How do you grip a surface that offers mostly greasy side chains and bare backbone? That is the problem posed by this site on a MoaD/ThiS family protein from a Candidatus Bathyarchaeota archaeon. A hydrophobic strand surface lies beside a tail ending in two glycines, and we approach it with a helical minibinder of 80 residues. All the structures and binding outcomes here come from computation, not measurement.

The target: MIMRVLFKFYGNLMNYFGEKASIEVEEGVTVQEALMKLKLVDGTPAYASIFVNTHLQMFIVFVSGKHADLNTRLKGENVEVTVLPPIMGG

The starting binder: SRREIRREILRRYGNSLVNIYRVLREFGYDPRRYFYMNFDFYLARRMREEGPMSEEEIEEAYRRQEEFLEVLEEMAEEAQ

In silico complex, binder last:
């Protein structure tokens, strides 16, 4: 079954993706697997250069308004995933 | 001063931090936890790259972070 994931980005992630991105994935994929399908606004694959480089544990993720993590499995027809990046500097 | 802190938040981040603060509250996540967690990582990196900090320097850093966060909270409430 195919589901739609709406990502909402904050902070410097908006420079790479804008405020929102929508993708289609199979129901049951993890948040991490969904993120791996994202592309930068210039169309290049995003995951390795943005999410894997450093400190993945510093990203805070919410699935439909509930605190989650990269291993959370996505269910339903439509889901909203909010991603907060680490803050550089004070 | 608090006015200088407000000006710096807007100069460096625009509305980004206010928006993060507000979404954290919307989702029931303590914004102070998020911001202090990030500050802890910043200090650890700073000490790794620039050497250890004295106890007094660390205390001053946390005092400045608290003042920064108080200003951010005021800005987030004004934006409602």
């Amino acid at each position: 079954m195919i589901m739609r994931v709406l990502f909402k980005f904050y902070g410097n992630l908006m420079n790479y993706f804008g405020e929102k991105a929508s993708i289609e994935v199979e129901e049951g994929v993890t948040v991490q697997e969904a993120l791996m399908k994202l592309k930068l606004v210039d169309g290049t694959p995003a995951y390795a250069s943005i999410f894997v480089n450093t400190h993945l544990q510093m990203f805070i993720v919410f699935v439909s308004g509930k605190h989650a993590d990269l291993n959370t499995r996505l269910k339903g027809e439509n889901v909203e995933v909010t991603v907060l990046p680490p803050i550089m500097g004070g | 001063s608090r006015r200088e802190i407000r000006r710096e938040i807007l100069r460096r981040y625009g509305n980004s931090l206010v928006n993060i603060y507000r979404v954290l509250r919307e989702f029931g996540y303590d914004p102070r936890r998020y911001f202090y967690m990030n500050f802890d990582f910043y200090l650890a990196r700073r000490m790794r790259e620039e050497g250890p900090m004295s106890e007094e320097e660390i205390e001053e850093a946390y005092r400045r972070q608290e003042e920064f966060l108080e200003v951010l909270e005021e800005m987030a409430e004004e934006a409602q």

## Mutant 1

Here's the takeaway for L17A+N19D+M37R: predicted binding improves. On the binder's third helix, Met37 lies against target Ile60, whereas arginine reaches the backbone of target Gln57 and Met58 and donates hydrogen bonds. Ala17 nearly lets go of target Ile87, and Asp19 keeps its predecessor's contact with target Tyr10. Binder Arg12 and Tyr13 also gain bonds to the backbone of target Gly89. The new hydrogen bonds plausibly help, though no single mutation can take the credit. We keep all three.

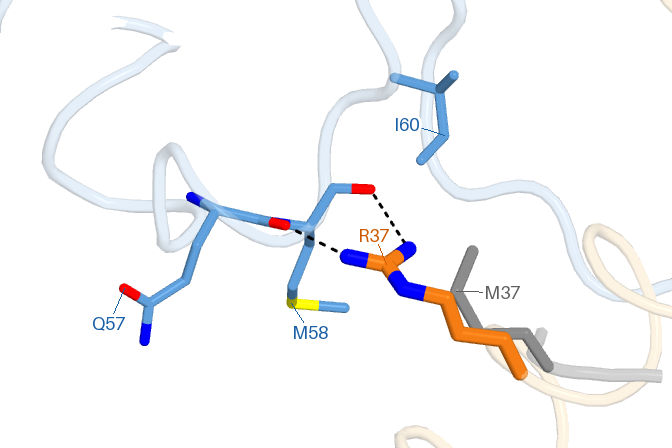
M37R beside target Gln57, Met58 and Ile60, with the old side chain gray, the new one orange and the target's residues blue. In every panel, a dashed line is a polar contact in that particular model; only those that persist from model to model count as bonds in the text.

## Mutant 2

The binder carrying R22L+F41Y+R45Q is predicted to outperform the best design so far. Binder positions 22 and 45 make no lasting contact, before or after. Tyr41 keeps the phenylalanine's contact with target Met58 and adds packing and a hydrogen bond to target His55. That is the visible gain, although removing two positive charges could matter too. These mutations also stay.

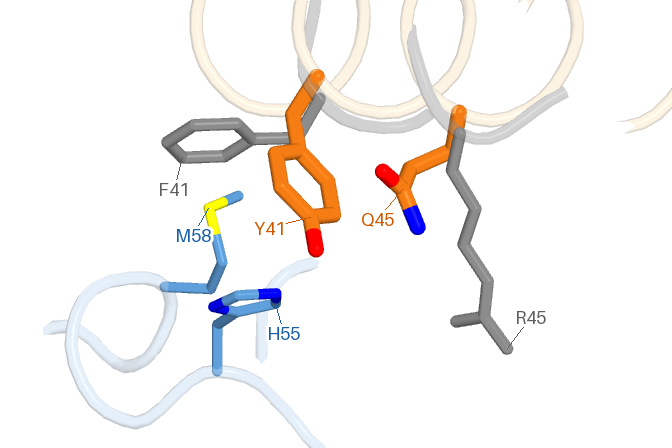
F41Y and R45Q, with target His55 and Met58.

## Mutant 3

So, R12Y+Y29M+Y34L versus the best design so far: the mutant is expected to bind far more weakly. The model cannot place it reliably, so we can only ask what was removed. Binder Tyr29, in a loop, covers target Ile60, Phe62 and His67, while Tyr34 and Arg12 bond to the tail's backbone. Methionine and leucine can replace neither a ring nor a hydroxyl.

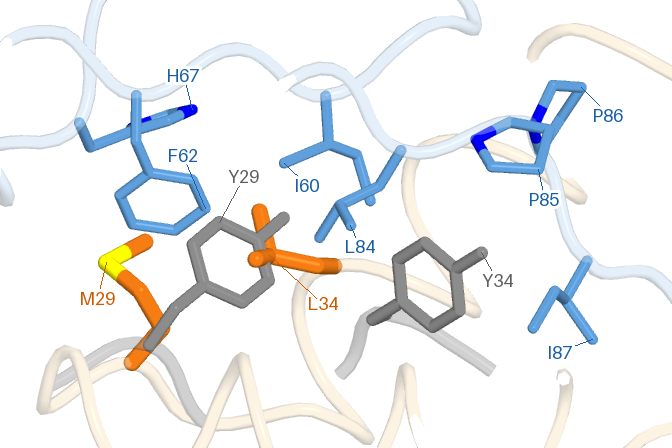
Y29M and Y34L, with target Ile60, Phe62, His67 and Leu84 through Ile87.

## Mutant 4

Predicted affinity for A17L+Y41F+Q65G is reduced. Leu17 regains target Ile87, but its binder neighbor Ile20 loses that residue and Pro85, perhaps through crowding. Phe41 gives up target His55. On the fourth helix, glycine erases Gln65's bonds to the backbone of target Met88 and Gly90, and may also loosen the helix.

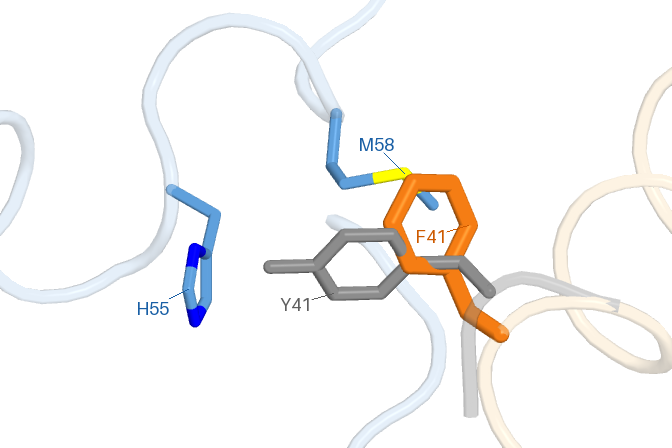
Y41F, with target His55 and Met58.

## Mutant 5

F27V+F39I+F68N leaves the binder's modelled hold on the target looser. Phe27, on the second helix, spans target Phe62, Gly65 and Thr82; the shorter valine reaches only Phe62. Ile39 shifts from target Gly90 to Gly89, and Asn68 leaves both glycines. With three rings gone together, lost hydrophobic coverage is a reasonable explanation.

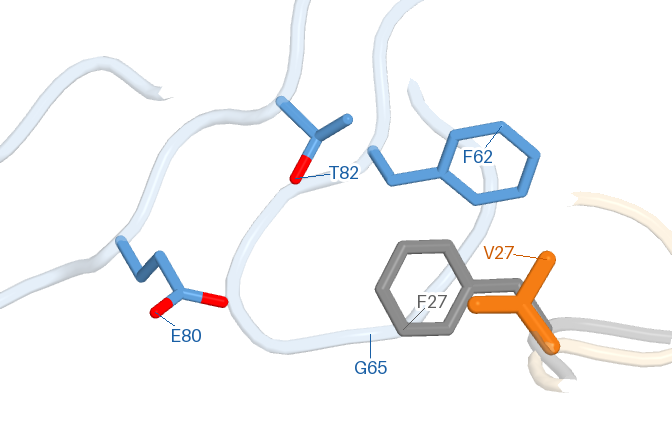
F27V, with target Phe62, Gly65, Glu80 and Thr82.

## Mutant 6

The takeaway for S16Y+F27L+Y41F is that predicted binding deteriorates. Leucine at binder position 27 reaches further than valine but still misses target Thr82, and Phe41 cannot hydrogen bond to target His55. The bulky Tyr16 adds contacts with target Gly11, Asn12 and Ile87, yet binder Asp19 loses target Tyr10 and binder Ile20 loses target Leu84. Extra bulk may be displacing its neighbors.

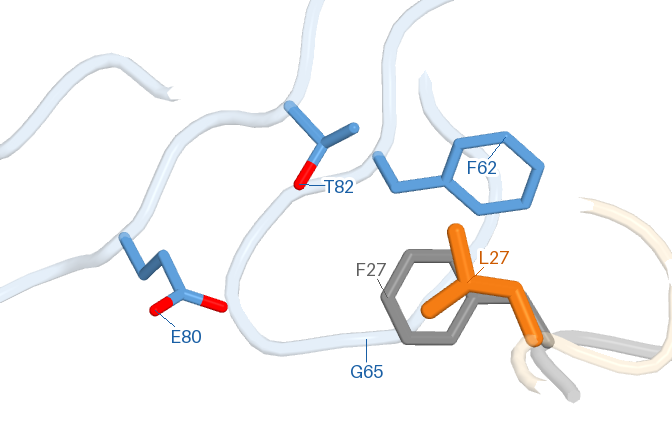
F27L, with target Phe62, Gly65, Glu80 and Thr82.

## Mutant 7

With Y29N+Y42F+F68N, the binder is predicted to fall far short of the best design so far. Asn29 retains target Phe62 but loses Ile60 and His67, as you might expect when a small amide replaces a broad ring. Phe42 still meets target Met88, while Asn68 keeps only Gly90 of the two terminal glycines. Uncovering the strand surface is a likely cost.

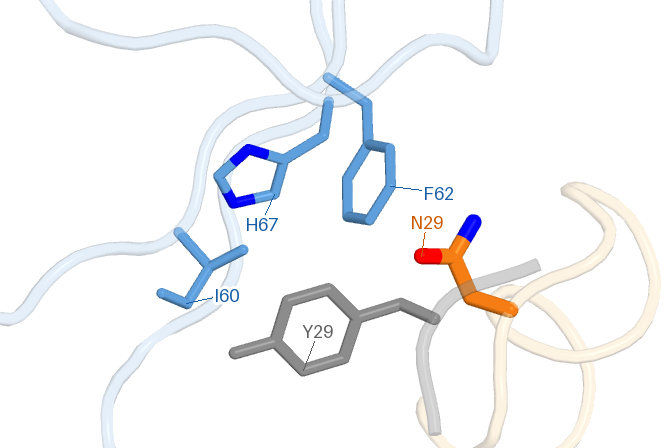
Y29N, with target Ile60, Phe62 and His67.

## Mutant 8

Now D19E+Y41F+F68W versus the best design so far: they are predicted to bind about equally. Glu19 only grazes target Tyr10, Phe41 loses target His55, and Trp68 covers the same glycines as phenylalanine. So the His55 bond looks dispensable, unless the larger ring compensates. We keep the existing design.

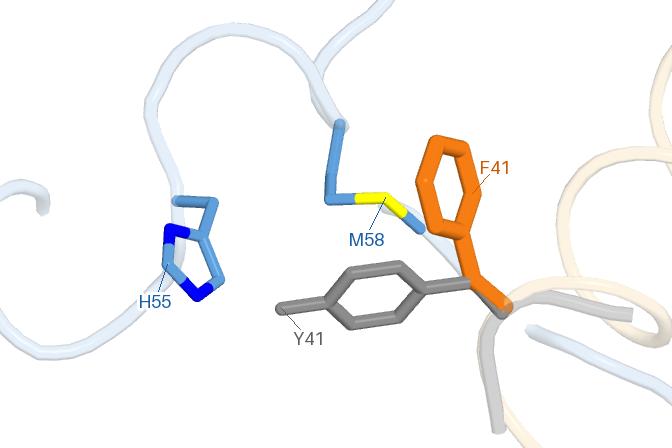
Y41F, with target His55 and Met58.

## Mutant 9

Computed affinity for Y41T+Y42W+F68L is lower. Threonine at binder position 41 loses target His55 and hardly reaches Met58, which both aromatic residues cover. Trp42 moves from target Met88 to the terminal glycines, bonding to Gly89, while Leu68 loses steady contact. Binder Arg12, Tyr13 and Tyr34 each lose a bond to the tail, so one new bond may not repay the losses.

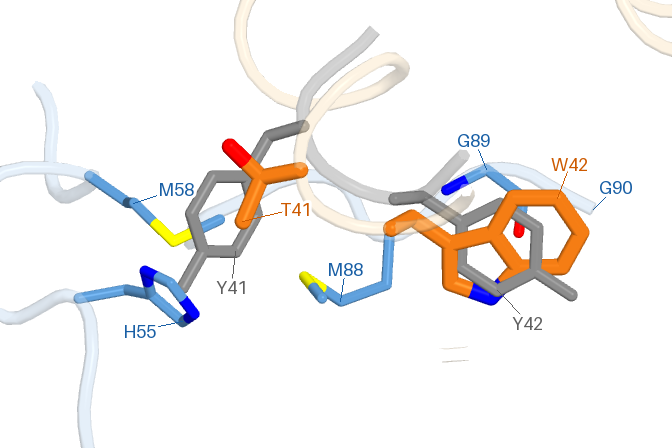
Y41T and Y42W, with target His55, Met58, Met88, Gly89 and Gly90.

## Mutant 10

R37K+N38Q+Y41E makes the predicted grip far looser. Lysine keeps arginine's charge but loses its bonds to target Gln57 and Met58, suggesting that the guanidinium's reach and geometry matter. Gln38, just one carbon longer than asparagine, loses the bond to target Ile87's backbone and touches only Pro86. Glu41 keeps target Met58 but loses His55.

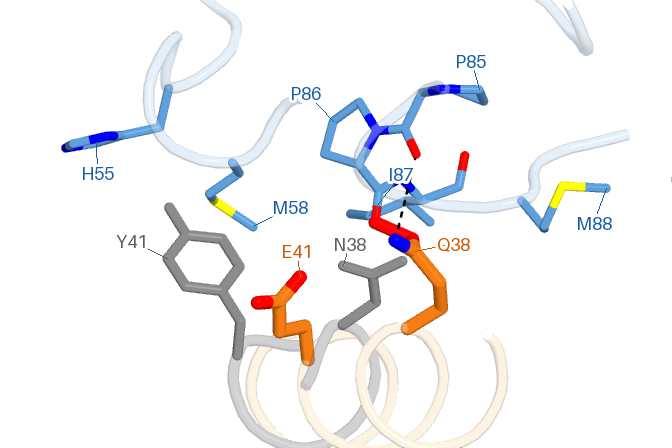
N38Q and Y41E, with target His55, Met58 and Pro85 through Met88.

## Mutant 11

For R37F+N38W+Y42I, the takeaway is a large drop in predicted binding. Phe37 makes no lasting contact. Trp38 lies against target Met58, Ile60 and Pro86 but forfeits the Ile87 bond, while Ile42 keeps target Met88. Added hydrophobic surface apparently cannot stand in for well-placed backbone hydrogen bonds here.

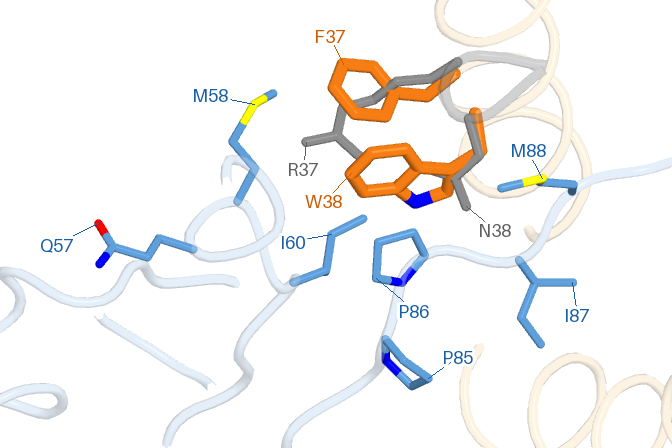
N38W and R37F, with target Gln57, Met58, Ile60 and Pro85 through Met88.

## Mutant 12

The binder carrying S16E+I20L+F39M underperforms the best design so far in the model. Binder Ile20 sits among target Tyr10, Leu84, Pro85 and Ile87; leucine, the same size but branched differently, keeps only Leu84 and Ile87. Glu16 gains a bond to target Asn12's backbone, and Met39 moves from target Gly90 to Met88. Binder Asp19 also leaves target Tyr10, so exposing that ring may be the cost.

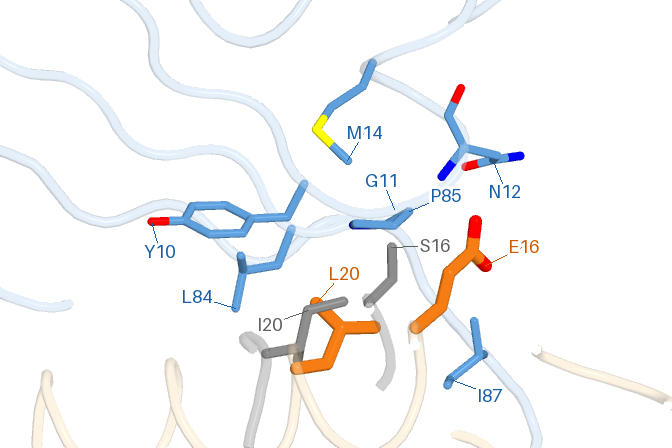
I20L and S16E, with target Tyr10, Gly11, Asn12, Met14, Leu84, Pro85 and Ile87.

## Mutant 13

So, I20L+F27H+F68V versus the best design so far: predicted binding is far weaker. No trustworthy arrangement emerges, leaving no new contacts to read. Plausibly, reshaping binder Ile20, putting a polar ring against target Phe62 and shrinking the cover over the glycines disturbs too much at once.

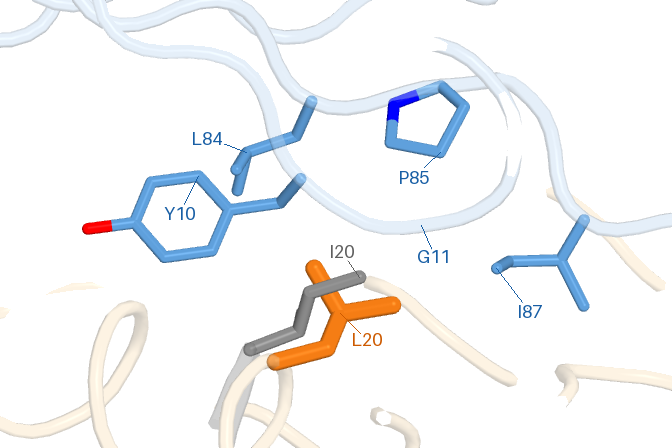
I20L, with target Tyr10, Gly11, Leu84, Pro85 and Ile87.

## Mutant 14

Predicted affinity for Y13T+F39V+F68L is improved. Thr13 gives up tyrosine's bond to target Gly89 and only brushes Ile87 and Met88. Val39 moves from target Gly90 to Gly89, and Leu68 from the glycines to Met88. Binder Arg12 and Phe35 now meet target Met88 too, and Arg12 switches its bond to Gly90. Smaller side chains may let the tail settle with its methionine enclosed. The gain comes despite binder Tyr41 losing its bond to target His55. We carry all three forward.

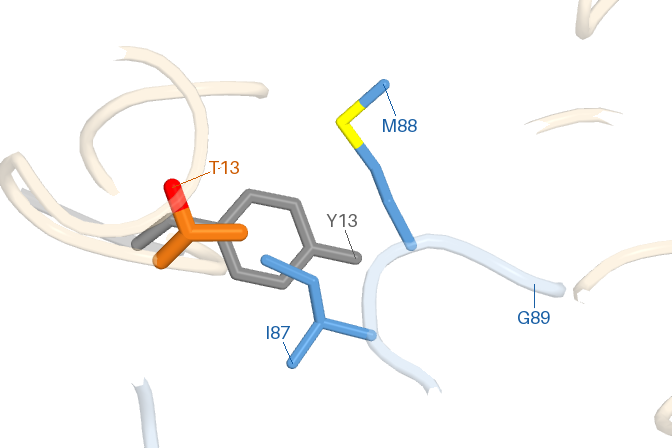
Y13T, with target Ile87, Met88 and Gly89.

## Mutant 15

R3E+T13Y+S16Q leaves the computed hold far looser. Binder position 3 stays clear of the target, and the restored Tyr13 finds no steady contact. Gln16 keeps serine's bond to target Gly11 and adds Met14. Meanwhile, binder Arg12 loses target Met88 and Gly90, and binder Ile20 loses target Ile87. The larger residues may disturb the tail's new fit.

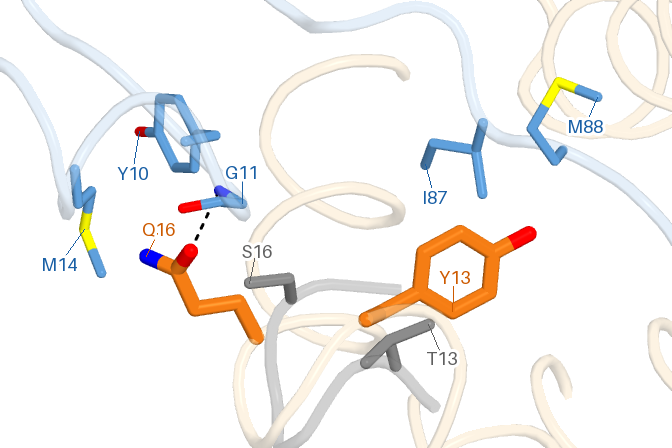
S16Q and T13Y, with target Tyr10, Gly11, Met14, Ile87 and Met88.

## Mutant 16

Here's the takeaway for I20L+Y34G+N38D: predicted binding deteriorates sharply, and the model finds no dependable placement. Glycine removes the binder ring that covers target Ile60 and Ile87 and bonds to Pro85's backbone. Aspartate cannot donate a hydrogen bond as Asn38 can, which probably matters at target Ile87. Leu20 again alters a closely surrounded position.

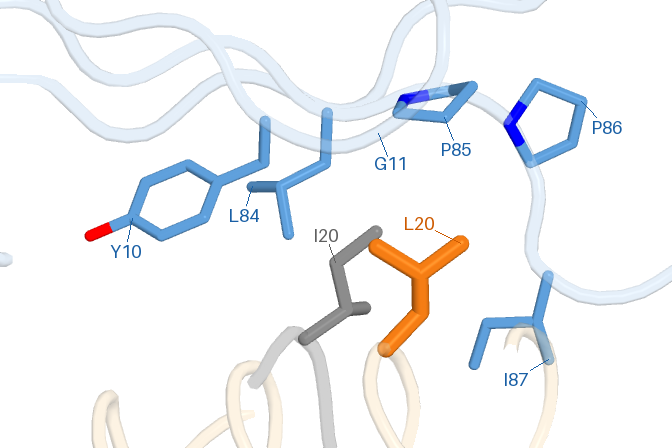
I20L, with target Tyr10, Gly11 and Leu84 through Ile87.

## Mutant 17

The binder carrying L24N+V39F+Y41E is predicted to bind far less well than the best design so far, and its position is uncertain. Binder Leu24 normally rests on target Phe62 and Leu84, poor company for a polar amide. Phe39 returns bulk beside target Gly89, and Glu41 puts a charge by target Met58. Any of these could contribute.

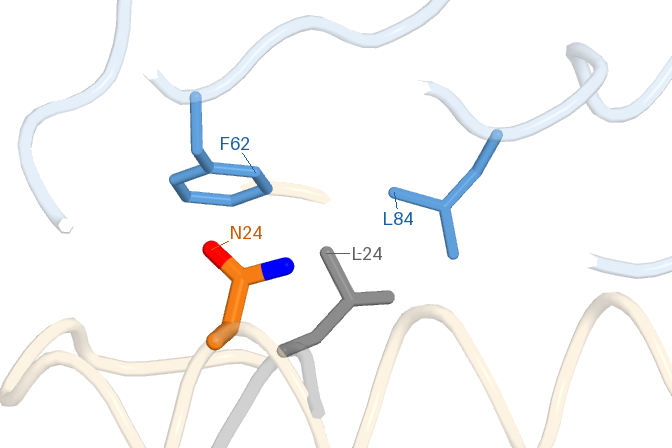
L24N, with target Phe62 and Leu84.

## What this target wants

The best design overall is mutant 14, which also carries the mutations of mutants 1 and 2. It is predicted to bind far better than the start, with a confidently modelled interface.

Its sequence: SRREIRREILRRTGNSAVDIYLVLREFGYDPRRYFYRNVDYYLAQRMREEGPMSEEEIEEAYRRQEELLEVLEEMAEEAQ

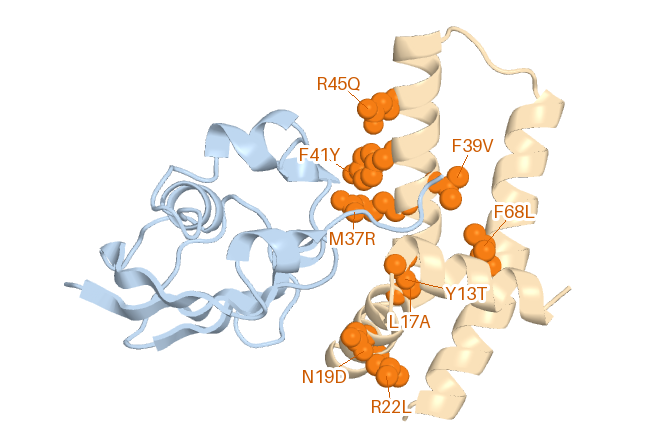
The whole final complex, with the target pale blue, the binder pale orange and side chains that differ from the start as orange spheres.

The predictions favor a continuous hydrophobic cover. Binder Ile20 and Leu24 cover target Tyr10, Leu84 and Phe62, while the rings of binder Phe27, Tyr29 and Tyr34 spread over target Ile60, Phe62, His67 and Thr82. A ring at binder position 41 suits target Met58, with its hydroxyl apparently optional.

They also favor precise partners for exposed backbone: binder Arg37 for target Gln57 and Met58, Tyr34 for target Pro85, Asn38 for target Ile87, Gln65 for target Met88 and Arg12 for target Gly90. Around the tail, the preferred combination is the binder's modestly sized Thr13, Val39 and Leu68, with a small Ser16 beside target Gly11.

Since mutations come in groups, each preference is an inference. Still, the predictions argue against shrinking the central rings, placing polar groups on the hydrophobic strands, crowding the tail, and assuming that leucine can replace isoleucine, lysine arginine, or glutamine asparagine.